A single glutamate is the only acidic residue in this site on the addiction module toxin RelE from an unclassified Pedobacter. The rest of the site, spread over helices, a strand and the start of the chain, mixes hydrophobic side chains with three lysines, an arginine and an asparagine. The binder is a nanobody of 124 residues, numbered sequentially along its chain rather than by an antibody scheme. All structures and binding effects here are model predictions, and experiments might show something different.

Target sequence: MFVLKPTNQFNKDVRLMKKHSTKNADFIKDFLFKLEIDGAVGIEKKYRPHKLIGNYNNNWEAHIKPDLLIIWFEVTEEREKILLRVGTHSDLF

Starting nanobody: QVQLVESGGGLVQAGGSLRLSCAASRRVRDALIRAWFRQAPGKEREFVAKINVLFDDTTYGDSVKGRFTISRDNAEYLVYLQMDSLKPEDTAVYYCAATKLLRPLNRAEGFSYWGQGTQVTVSS

Modelled complex:
């Protein structure tokens, strides 16, 4: 099991997504359930999990849907994941 | 430091209402689930209500559904329990609780952070 720690920005991203698409909010919730249990290593290949480089150095990204992205940071010593961002490509980039 | 603090308990007549509040310190402000439990004398802690602070989903124990409402304010650090149509059977110490897990069981073992409790007494 992993502890998920949302940032203030992640909370805002989720609230915005819930207002615009309850279906996408449900997809995010289901992904977070899997991330809590299985961690980044246990995430299925269809989500295309990978590490980011550059401004998001050592952060992970996955595609919940083709245009629904989630970004988090791995805190390996504590089995923690800091939830950074979630949204469409245009929301995040 | 105190992590969760309940307030608003007291004595009320049957049919009355109370509103409990729970404040969270900085250490537990990232908790994903905030909840209320209660414990009557000689009984185990009973799940009352929980709220998911990311998605605002709520869940209620069967004995309080329709009478109690869990909510939170815009600051995200206060959680409330509005208790309406109170019965003598609602008499208990009410605890607020929190966990950093998204899917805790609706049992005390699923929660890592606890307040000290506030007494609610419902008289006939």
């Amino acid at each position: 099991m992993f502890v998920l720690k949302p940032t203030n920005q992640f909370n805002k991203d989720v609230r915005l997504m819930k207002k615009h698409s309850t279906k996408n909010a449900d997809f995010i919730k289901d992904f977070l359930f899997k991330l809590e249990i299985d961690g980044a290593v246990g995430i299925e290949k269809k989500y295309r999990p990978h590490k980011l480089i550059g401004n998001y150095n050592n952060n992970w990204e996955a595609h919940i849907k083709p245009d629904l992205l989630i970004i988090w940071f791995e805190v390996t010593e504590e089995r923690e994941k800091i939830l950074l961002r979630v949204g469409t490509h245009s929301d995040l980039f | 430091q105190v992590q969760l603090v309940e307030s608003g308990g007291g004595l009320v007549q049957a049919g009355g209402s109370l509103r409990l509040s729970c404040a969270a310190s900085r250490r537990v402000r990232d908790a994903l689930i905030r909840a209320w439990f209660r414990q009557a004398p000689g009984k185990e802690r009973e799940f009352v209500a929980k709220i998911n602070v990311l998605f605002d989903d709520t869940t209620y124990g069967d004995s309080v559904k329709g009478r109690f409402t869990i909510s939170r304010d815009n600051a995200e650090y206060l959680v409330y329990l509005q208790m309406d149509s109170l019965k003598p059977e609602d008499t208990a110490v009410y605890y607020c609780a929190a966990t950093k897990l998204l899917r805790p069981l609706n049992r005390a073992e699923g929660f890592s952070y606890w307040g000290q409790g506030t007494q609610v007494t419902v008289s006939s």

At the outset, the binder's CDR2 lies against the target's helices, with Phe55 among hydrophobic side chains and Asp57 paired with the target's Lys29. CDR1 touches the target's Pro6, while CDR3 reaches the target's Met1, Val3, Leu32, Phe33 and Glu36. Each variant is built on the best design so far, called the template, and compared with it. Every swap is in the binder.

## Isoleucine at 54

What does Leu54Ile do in CDR2? Computed binding goes up. Leucine rests against the target's Pro6 and Asn11, whereas isoleucine keeps Pro6 and trades Asn11 for Val14. The two side chains are the same size, but isoleucine branches closer to the backbone, and that shape probably fits better between the proline and the valine. This variant becomes the template.

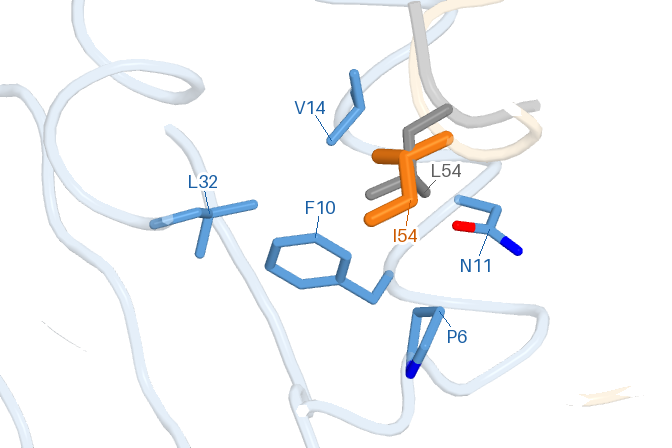
Leu54Ile near the target's Pro6, Asn11 and Val14, with the old side chain in gray, the new one in orange and target residues in blue. The close-ups each come from a single predicted structure, whose polar contacts are dashed; the text counts only contacts that most of the models share.

## Alanine at 57

How does Asp57Ala fare, also in CDR2? It is predicted to bind far more weakly. In the template, Asp57 forms salt bridges with the target's Lys18 and Lys29. With alanine, the nanobody has no reliable placement on the target. A methyl group cannot pair with either lysine, so the lost charge is a likely cause. Asp57 stays.

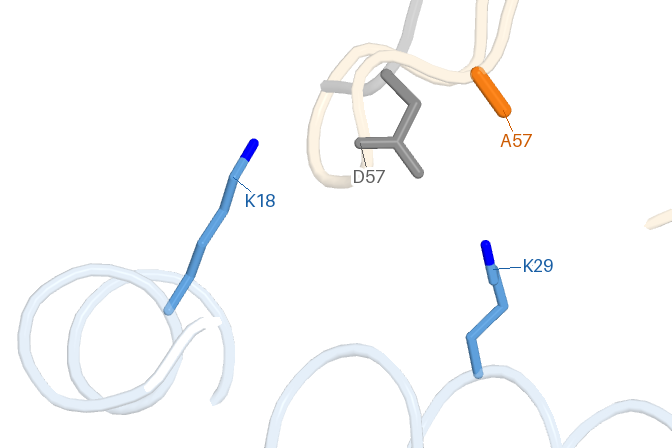
Asp57Ala beside the target's Lys18 and Lys29.

## Isoleucine at 101

What happens with Leu101Ile in CDR3? Computed binding is essentially unchanged. Leucine only grazes the target's Met1 and Glu36. Isoleucine settles against Met1, and elsewhere the binder's Leu32 picks up the target's Leu4. These small shifts bring no clear benefit, which suggests that this position is loosely held. The swap is not kept.

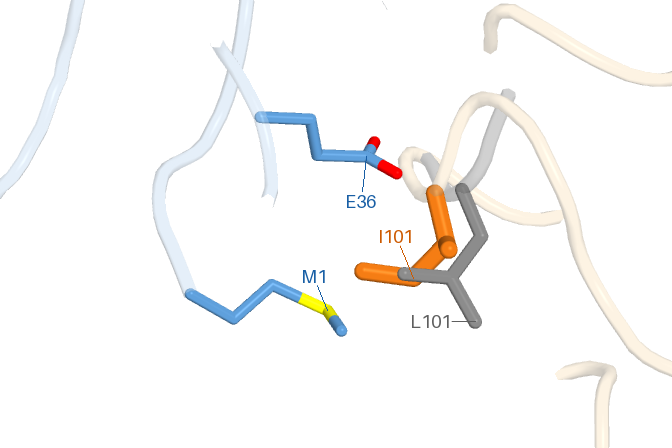
Leu101Ile with the target's Met1 and Glu36.

## Glutamine at 55

What is the effect of Phe55Gln in CDR2? The variant is far inferior by the score. The ring of Phe55 lies among the target's Val14, Ile28, Leu32 and Lys29, and its backbone hydrogen-bonds to Lys18. With glutamine, the modelled complex becomes uncertain. A flexible, polar amide is presumably a poor substitute for a broad ring on this largely nonpolar patch, and the template keeps Phe55.

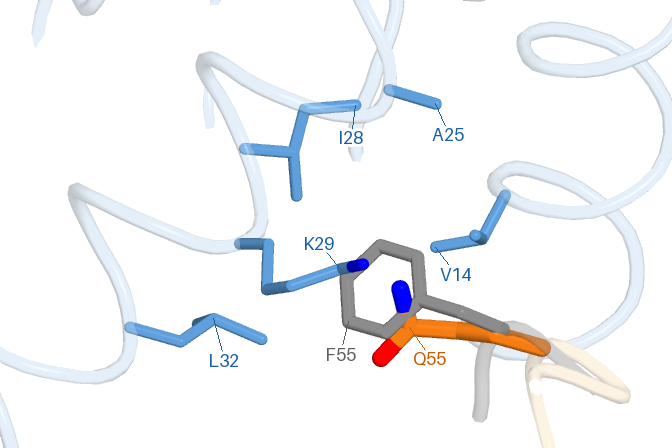
Phe55Gln, laid onto the earlier design's pose, among the target's Val14, Ala25, Ile28, Lys29 and Leu32.

## Arginine at 101

Where does Leu101Arg lead? The nanobody is predicted to bind more tightly. Arginine lies against the target's Met1 and Glu36, which leucine only brushes. Its length and positive charge could suit a spot beside a glutamate, but no salt bridge appears, so the reason is uncertain. The gain comes even though the binder's framework residue Arg72 now sits near the like-charged Arg15 of the target. Arg101 joins Ile54 in the template.

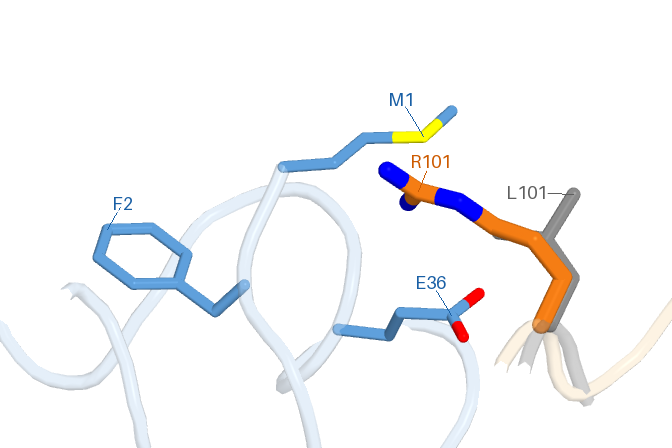
Leu101Arg near the target's Met1, Phe2 and Glu36.

## Swaps at 54, 55 and 100

What do Ile54Arg, Phe55Leu and Lys100Arg do together? Computed binding goes down sharply. In the template, Ile54 touches the target's Pro6 and Val14, Phe55 covers the hydrophobic patch, and Lys100 in CDR3 leans on the target's Val3. The variant has no dependable pose. Putting a charge beside nonpolar residues and removing the ring are both plausible causes, but the swaps cannot be judged separately. None is kept.

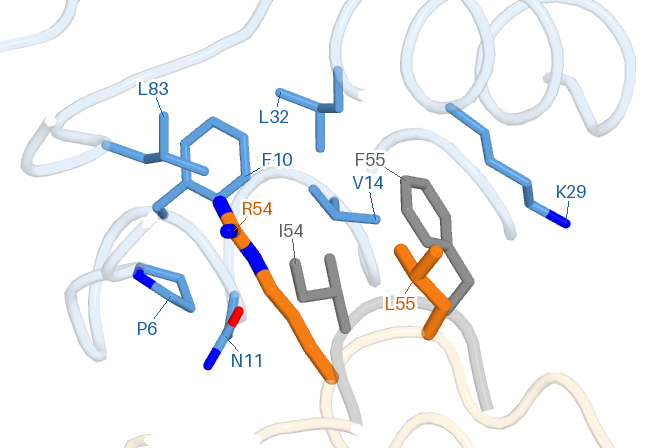
Phe55Leu and Ile54Arg, laid onto the earlier design's pose, with the target's Pro6, Phe10, Val14, Lys29 and Leu32.

## Methionine at 55

How does Phe55Met compare with the template? It is predicted to bind much more weakly. Methionine keeps the backbone hydrogen bond to the target's Lys18, still touches Val14 and Lys29, and adds Ala25, but it loses the target's Ile28 and Leu32. The binder's Asp57 also loses its salt bridge with Lys18, and its Leu102 comes off the target's Phe33. Hydrophobicity alone seems insufficient, and the ring may help seat the rest of the interface. Phe55 remains.

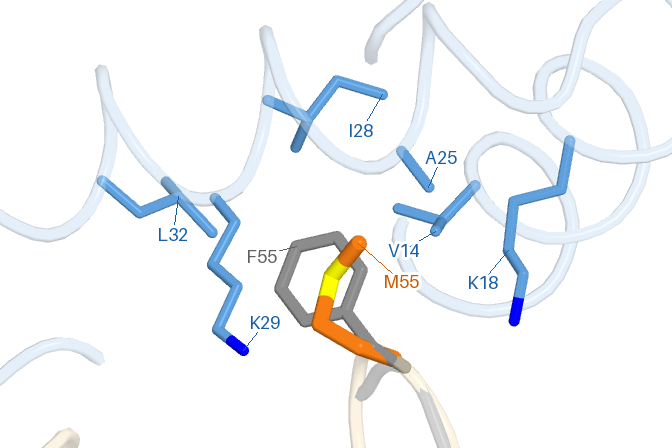
Phe55Met among the target's Val14, Lys18, Ala25, Ile28, Lys29 and Leu32.

## Threonine at 54

What follows from Ile54Thr? The variant is about level with the template by the score. Threonine gives up the target's Pro6, keeps Val14, touches Phe10 and Asn11, and hydrogen-bonds to Asn11. Elsewhere, the binder's Asp30 meets the target's Lys5, the backbone of its Val53 hydrogen-bonds to Arg15, and its Leu102 rests against Glu36.

Threonine shares isoleucine's branching near the backbone, and its polar contacts may offset the smaller nonpolar surface. With no net gain, Ile54 stays.

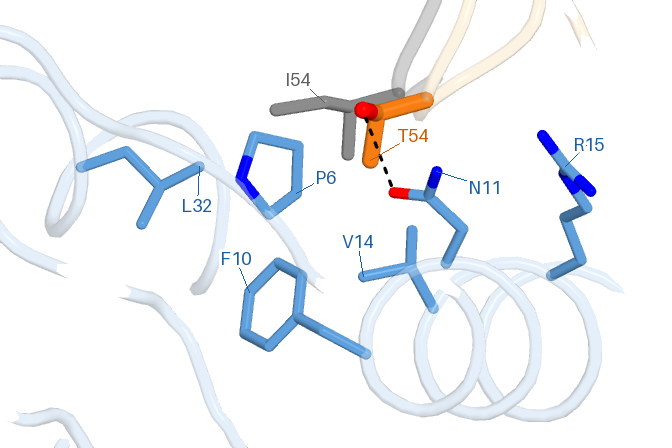
Ile54Thr near the target's Pro6, Phe10, Asn11, Val14 and Arg15.

## Glutamate at 103

What does the charge reversal Arg103Glu do in CDR3? Computed binding hardly moves. Arginine and glutamate both lie against the target's Phe33. The contact probably relies on the methylene groups they share more than on the charge at the tip. The template retains Arg103.

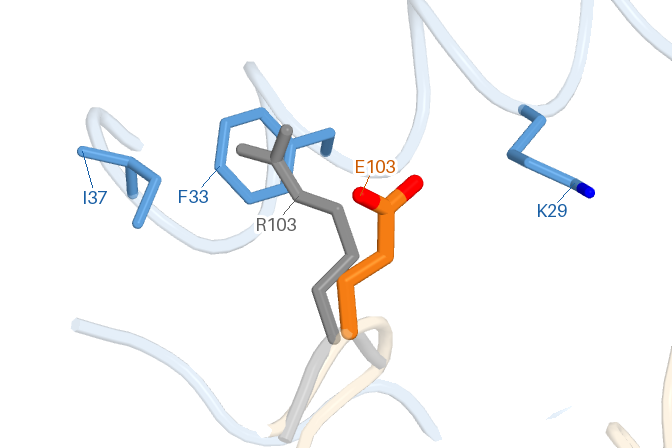
Arg103Glu with the target's Lys29, Phe33 and Ile37.

## Phenylalanine at 57

How does the nanobody respond to Asp57Phe? Computed binding goes down steeply. Aspartate pairs with the target's Lys18 and Lys29, while phenylalanine leaves the binding pose unresolved. An aromatic ring can sometimes lie against a lysine, but it does not appear to replace the salt bridges here. Since both a small and a large nonpolar residue do badly, the missing carboxylate is the simplest explanation. Asp57 is retained.

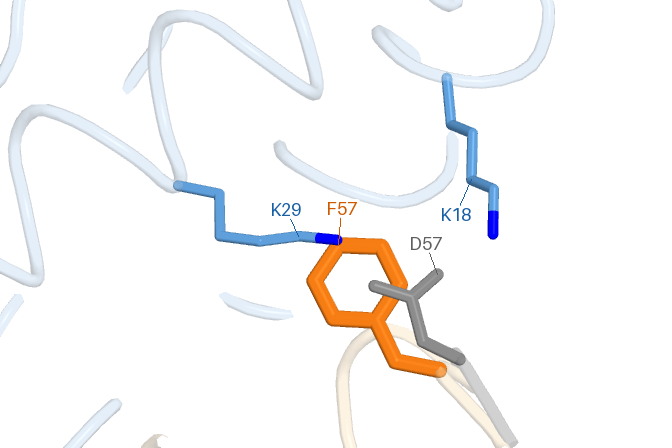
Asp57Phe, laid onto the earlier design's pose, beside the target's Lys18 and Lys29.

## Swaps at 55, 57 and 103

What comes of combining Phe55Trp, Asp57Glu and Arg103Lys? This variant is far inferior by the score. The template's contacts with the target's hydrophobic patch, Lys18, Lys29 and Phe33 give way to a complex that cannot be modelled with confidence. Each swap preserves the character of its residue, but both CDR2 side chains grow and may no longer fit. No single swap can be blamed, and all three are dropped.

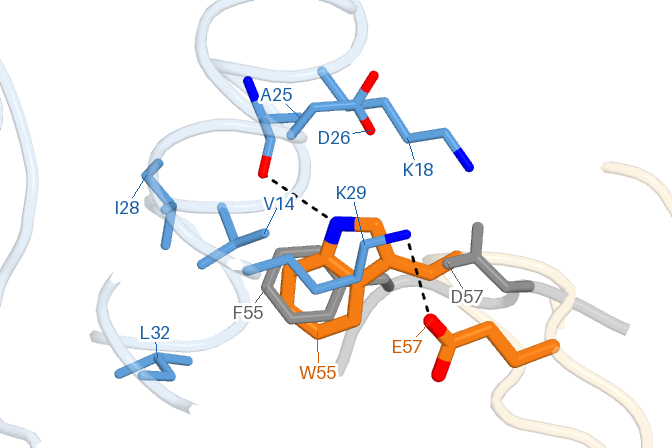
Phe55Trp and Asp57Glu near the target's Val14, Lys18, Ile28, Lys29 and Leu32.

## Swaps at 54, 55 and 102

How do Ile54Leu, Phe55Leu and Leu102Asn work as a set? The nanobody is predicted to bind far more weakly. In the template, Leu102 of CDR3 sits on the target's Leu32 and Phe33, with a backbone hydrogen bond to Glu36. The variant finds no convincing position. It undoes the earlier gain at 54, removes the ring at 55 and puts an amide against nonpolar residues, any of which could contribute. The template is unchanged.

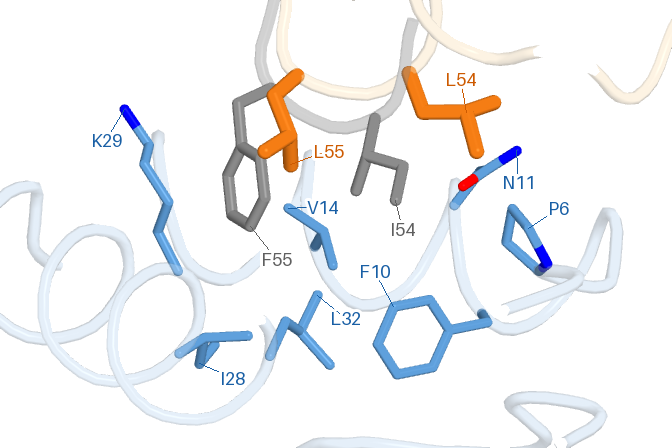
Phe55Leu and Ile54Leu, laid onto the earlier design's pose, with the target's Pro6, Asn11, Val14, Ile28 and Leu32.

## Swaps at 30, 54 and 100

What is the result of Asp30Pro, Ile54Tyr and Lys100Gln? Computed binding goes down by a wide margin. In the template, Asp30 of CDR1 forms a salt bridge with the target's Lys5, Ile54 meets Pro6 and Val14, and Lys100 touches Val3. No trustworthy pose emerges for the variant. Proline removes a charge and constrains the backbone, and tyrosine may crowd the space at 54, but the effects cannot be separated. None is carried forward.

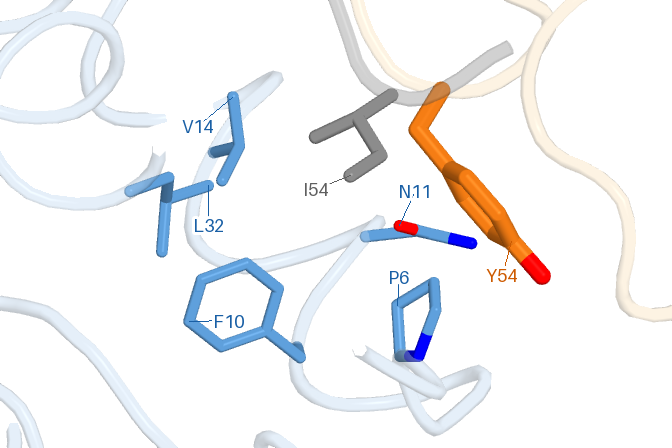
Ile54Tyr, laid onto the earlier design's pose, near the target's Pro6, Phe10, Asn11, Val14 and Leu32.

## Swaps at 99, 104 and 108

What happens when CDR3 takes Thr99Ser, Pro104Val and Ala108Val? The variant is superior by the score. None of these positions makes a lasting contact with the target, before or after. Nearby, the backbone of the binder's Arg103 gains a hydrogen bond to the target's Glu36, while Lys100 leaves the target's Val3. The swaps probably act through the shape of the loop, though none can be credited alone. All three enter the template.

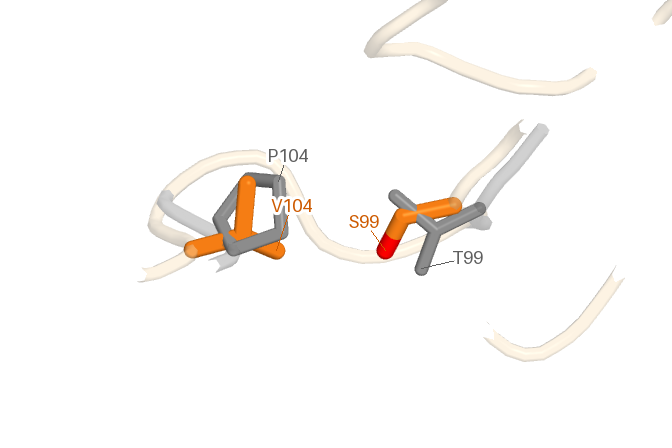
Thr99Ser and Pro104Val, with no target residue close enough to be drawn.

## Leucine at 101

What does Arg101Leu, a return to the starting residue, do now? Computed binding stays about the same. In this template arginine touches only the target's Met1, while leucine touches Met1 and Glu36. Arginine's earlier advantage may therefore depend on the surrounding loop, and a positive charge does not seem necessary here. Arg101 stays in place.

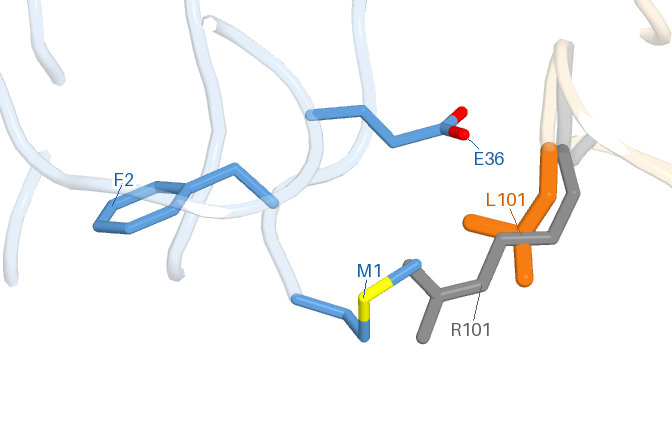
Arg101Leu near the target's Met1, Phe2 and Glu36.

## Tyrosine at 32

How does Leu32Tyr fare in the binder's CDR1? It is predicted to bind much more weakly. Tyrosine rests on the target's Pro6 just as leucine does, yet the binder's Asp57 loses its salt bridge with the target's Lys18. The bulkier ring may shift how the nanobody sits, although the local contact does not explain so large a drop. The binder keeps Leu32.

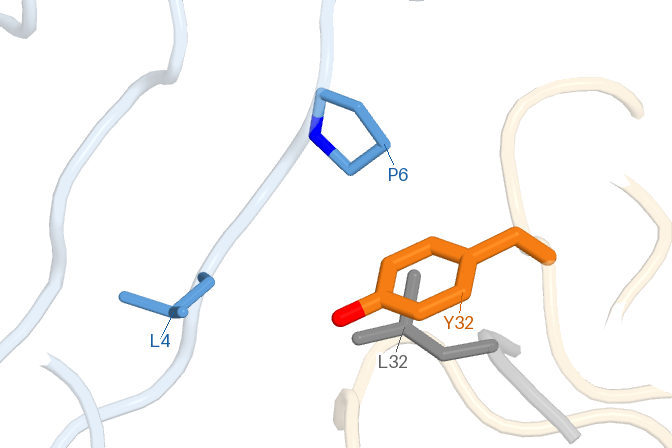
The binder's Leu32Tyr beside the target's Leu4 and Pro6.

## Tyrosine at 105

What does Leu105Tyr change in CDR3? The variant ties with the template, near enough, by the score. Neither side chain keeps up a contact with the target, so the added ring and hydroxyl apparently have nothing there to engage. The swap is not adopted.

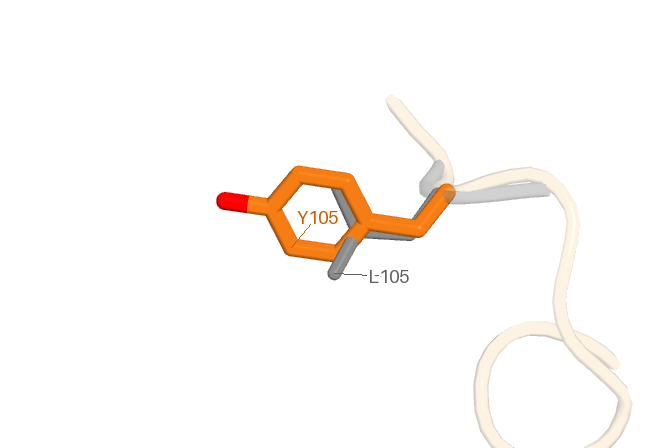
Leu105Tyr, with no target residue near enough to be drawn.

## The resulting design

The best design overall is the template formed by the swaps at 99, 104 and 108. It carries Leu54Ile, Thr99Ser, Leu101Arg, Pro104Val and Ala108Val. It is predicted to bind far more tightly than the starting nanobody, and its interface is modelled with confidence.

Final nanobody: QVQLVESGGGLVQAGGSLRLSCAASRRVRDALIRAWFRQAPGKEREFVAKINVIFDDTTYGDSVKGRFTISRDNAEYLVYLQMDSLKPEDTAVYYCAASKRLRVLNRVEGFSYWGQGTQVTVSS

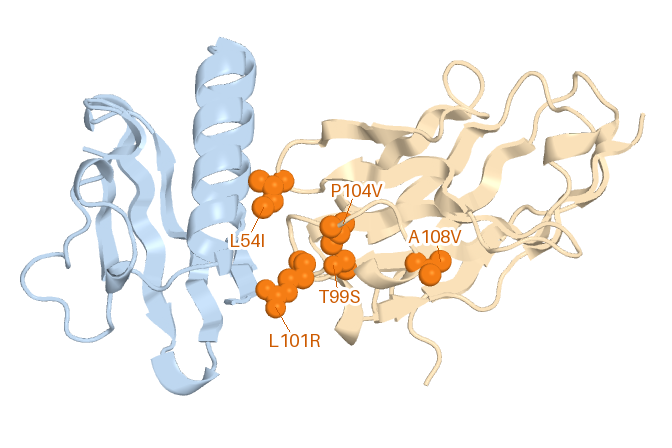
The whole final complex, with the target in pale blue, the binder in pale orange and side chains that differ from the start as orange spheres.

## What this target asks of a binder

The predictions favor an interface built around CDR2. The binder's Phe55 covers the target's Val14, Ala25, Ile28, Lys29 and Leu32, and its backbone hydrogen-bonds to Lys18. Asp57 supplies a negative charge for the target's Lys18 and Lys29. Position 54, beside the target's Val14, does best with a compact side chain branched near the backbone, either isoleucine or threonine.

On the flanks, the favored design sets the binder's Leu32 against the target's Pro6 and Asp30 against Lys5. In CDR3, Leu102 lies on the target's Leu32 and Phe33, and the backbones of residues 102 and 103 hydrogen-bond to Glu36. Asp30 and Leu102 are never swapped alone, so their individual importance is unknown. Positions 101, 103 and 105 tolerate quite different side chains, and CDR3 residues that do not touch the target can still raise computed binding.

The predictions argue against replacing the ring at 55 with a flexible side chain, whether polar or hydrophobic, against nonpolar residues at 57, and against tyrosine at the binder's position 32. Arginine or tyrosine at 54, leucine or tryptophan at 55, and glutamate at 57 call for caution, though they appear only in combinations that fare poorly.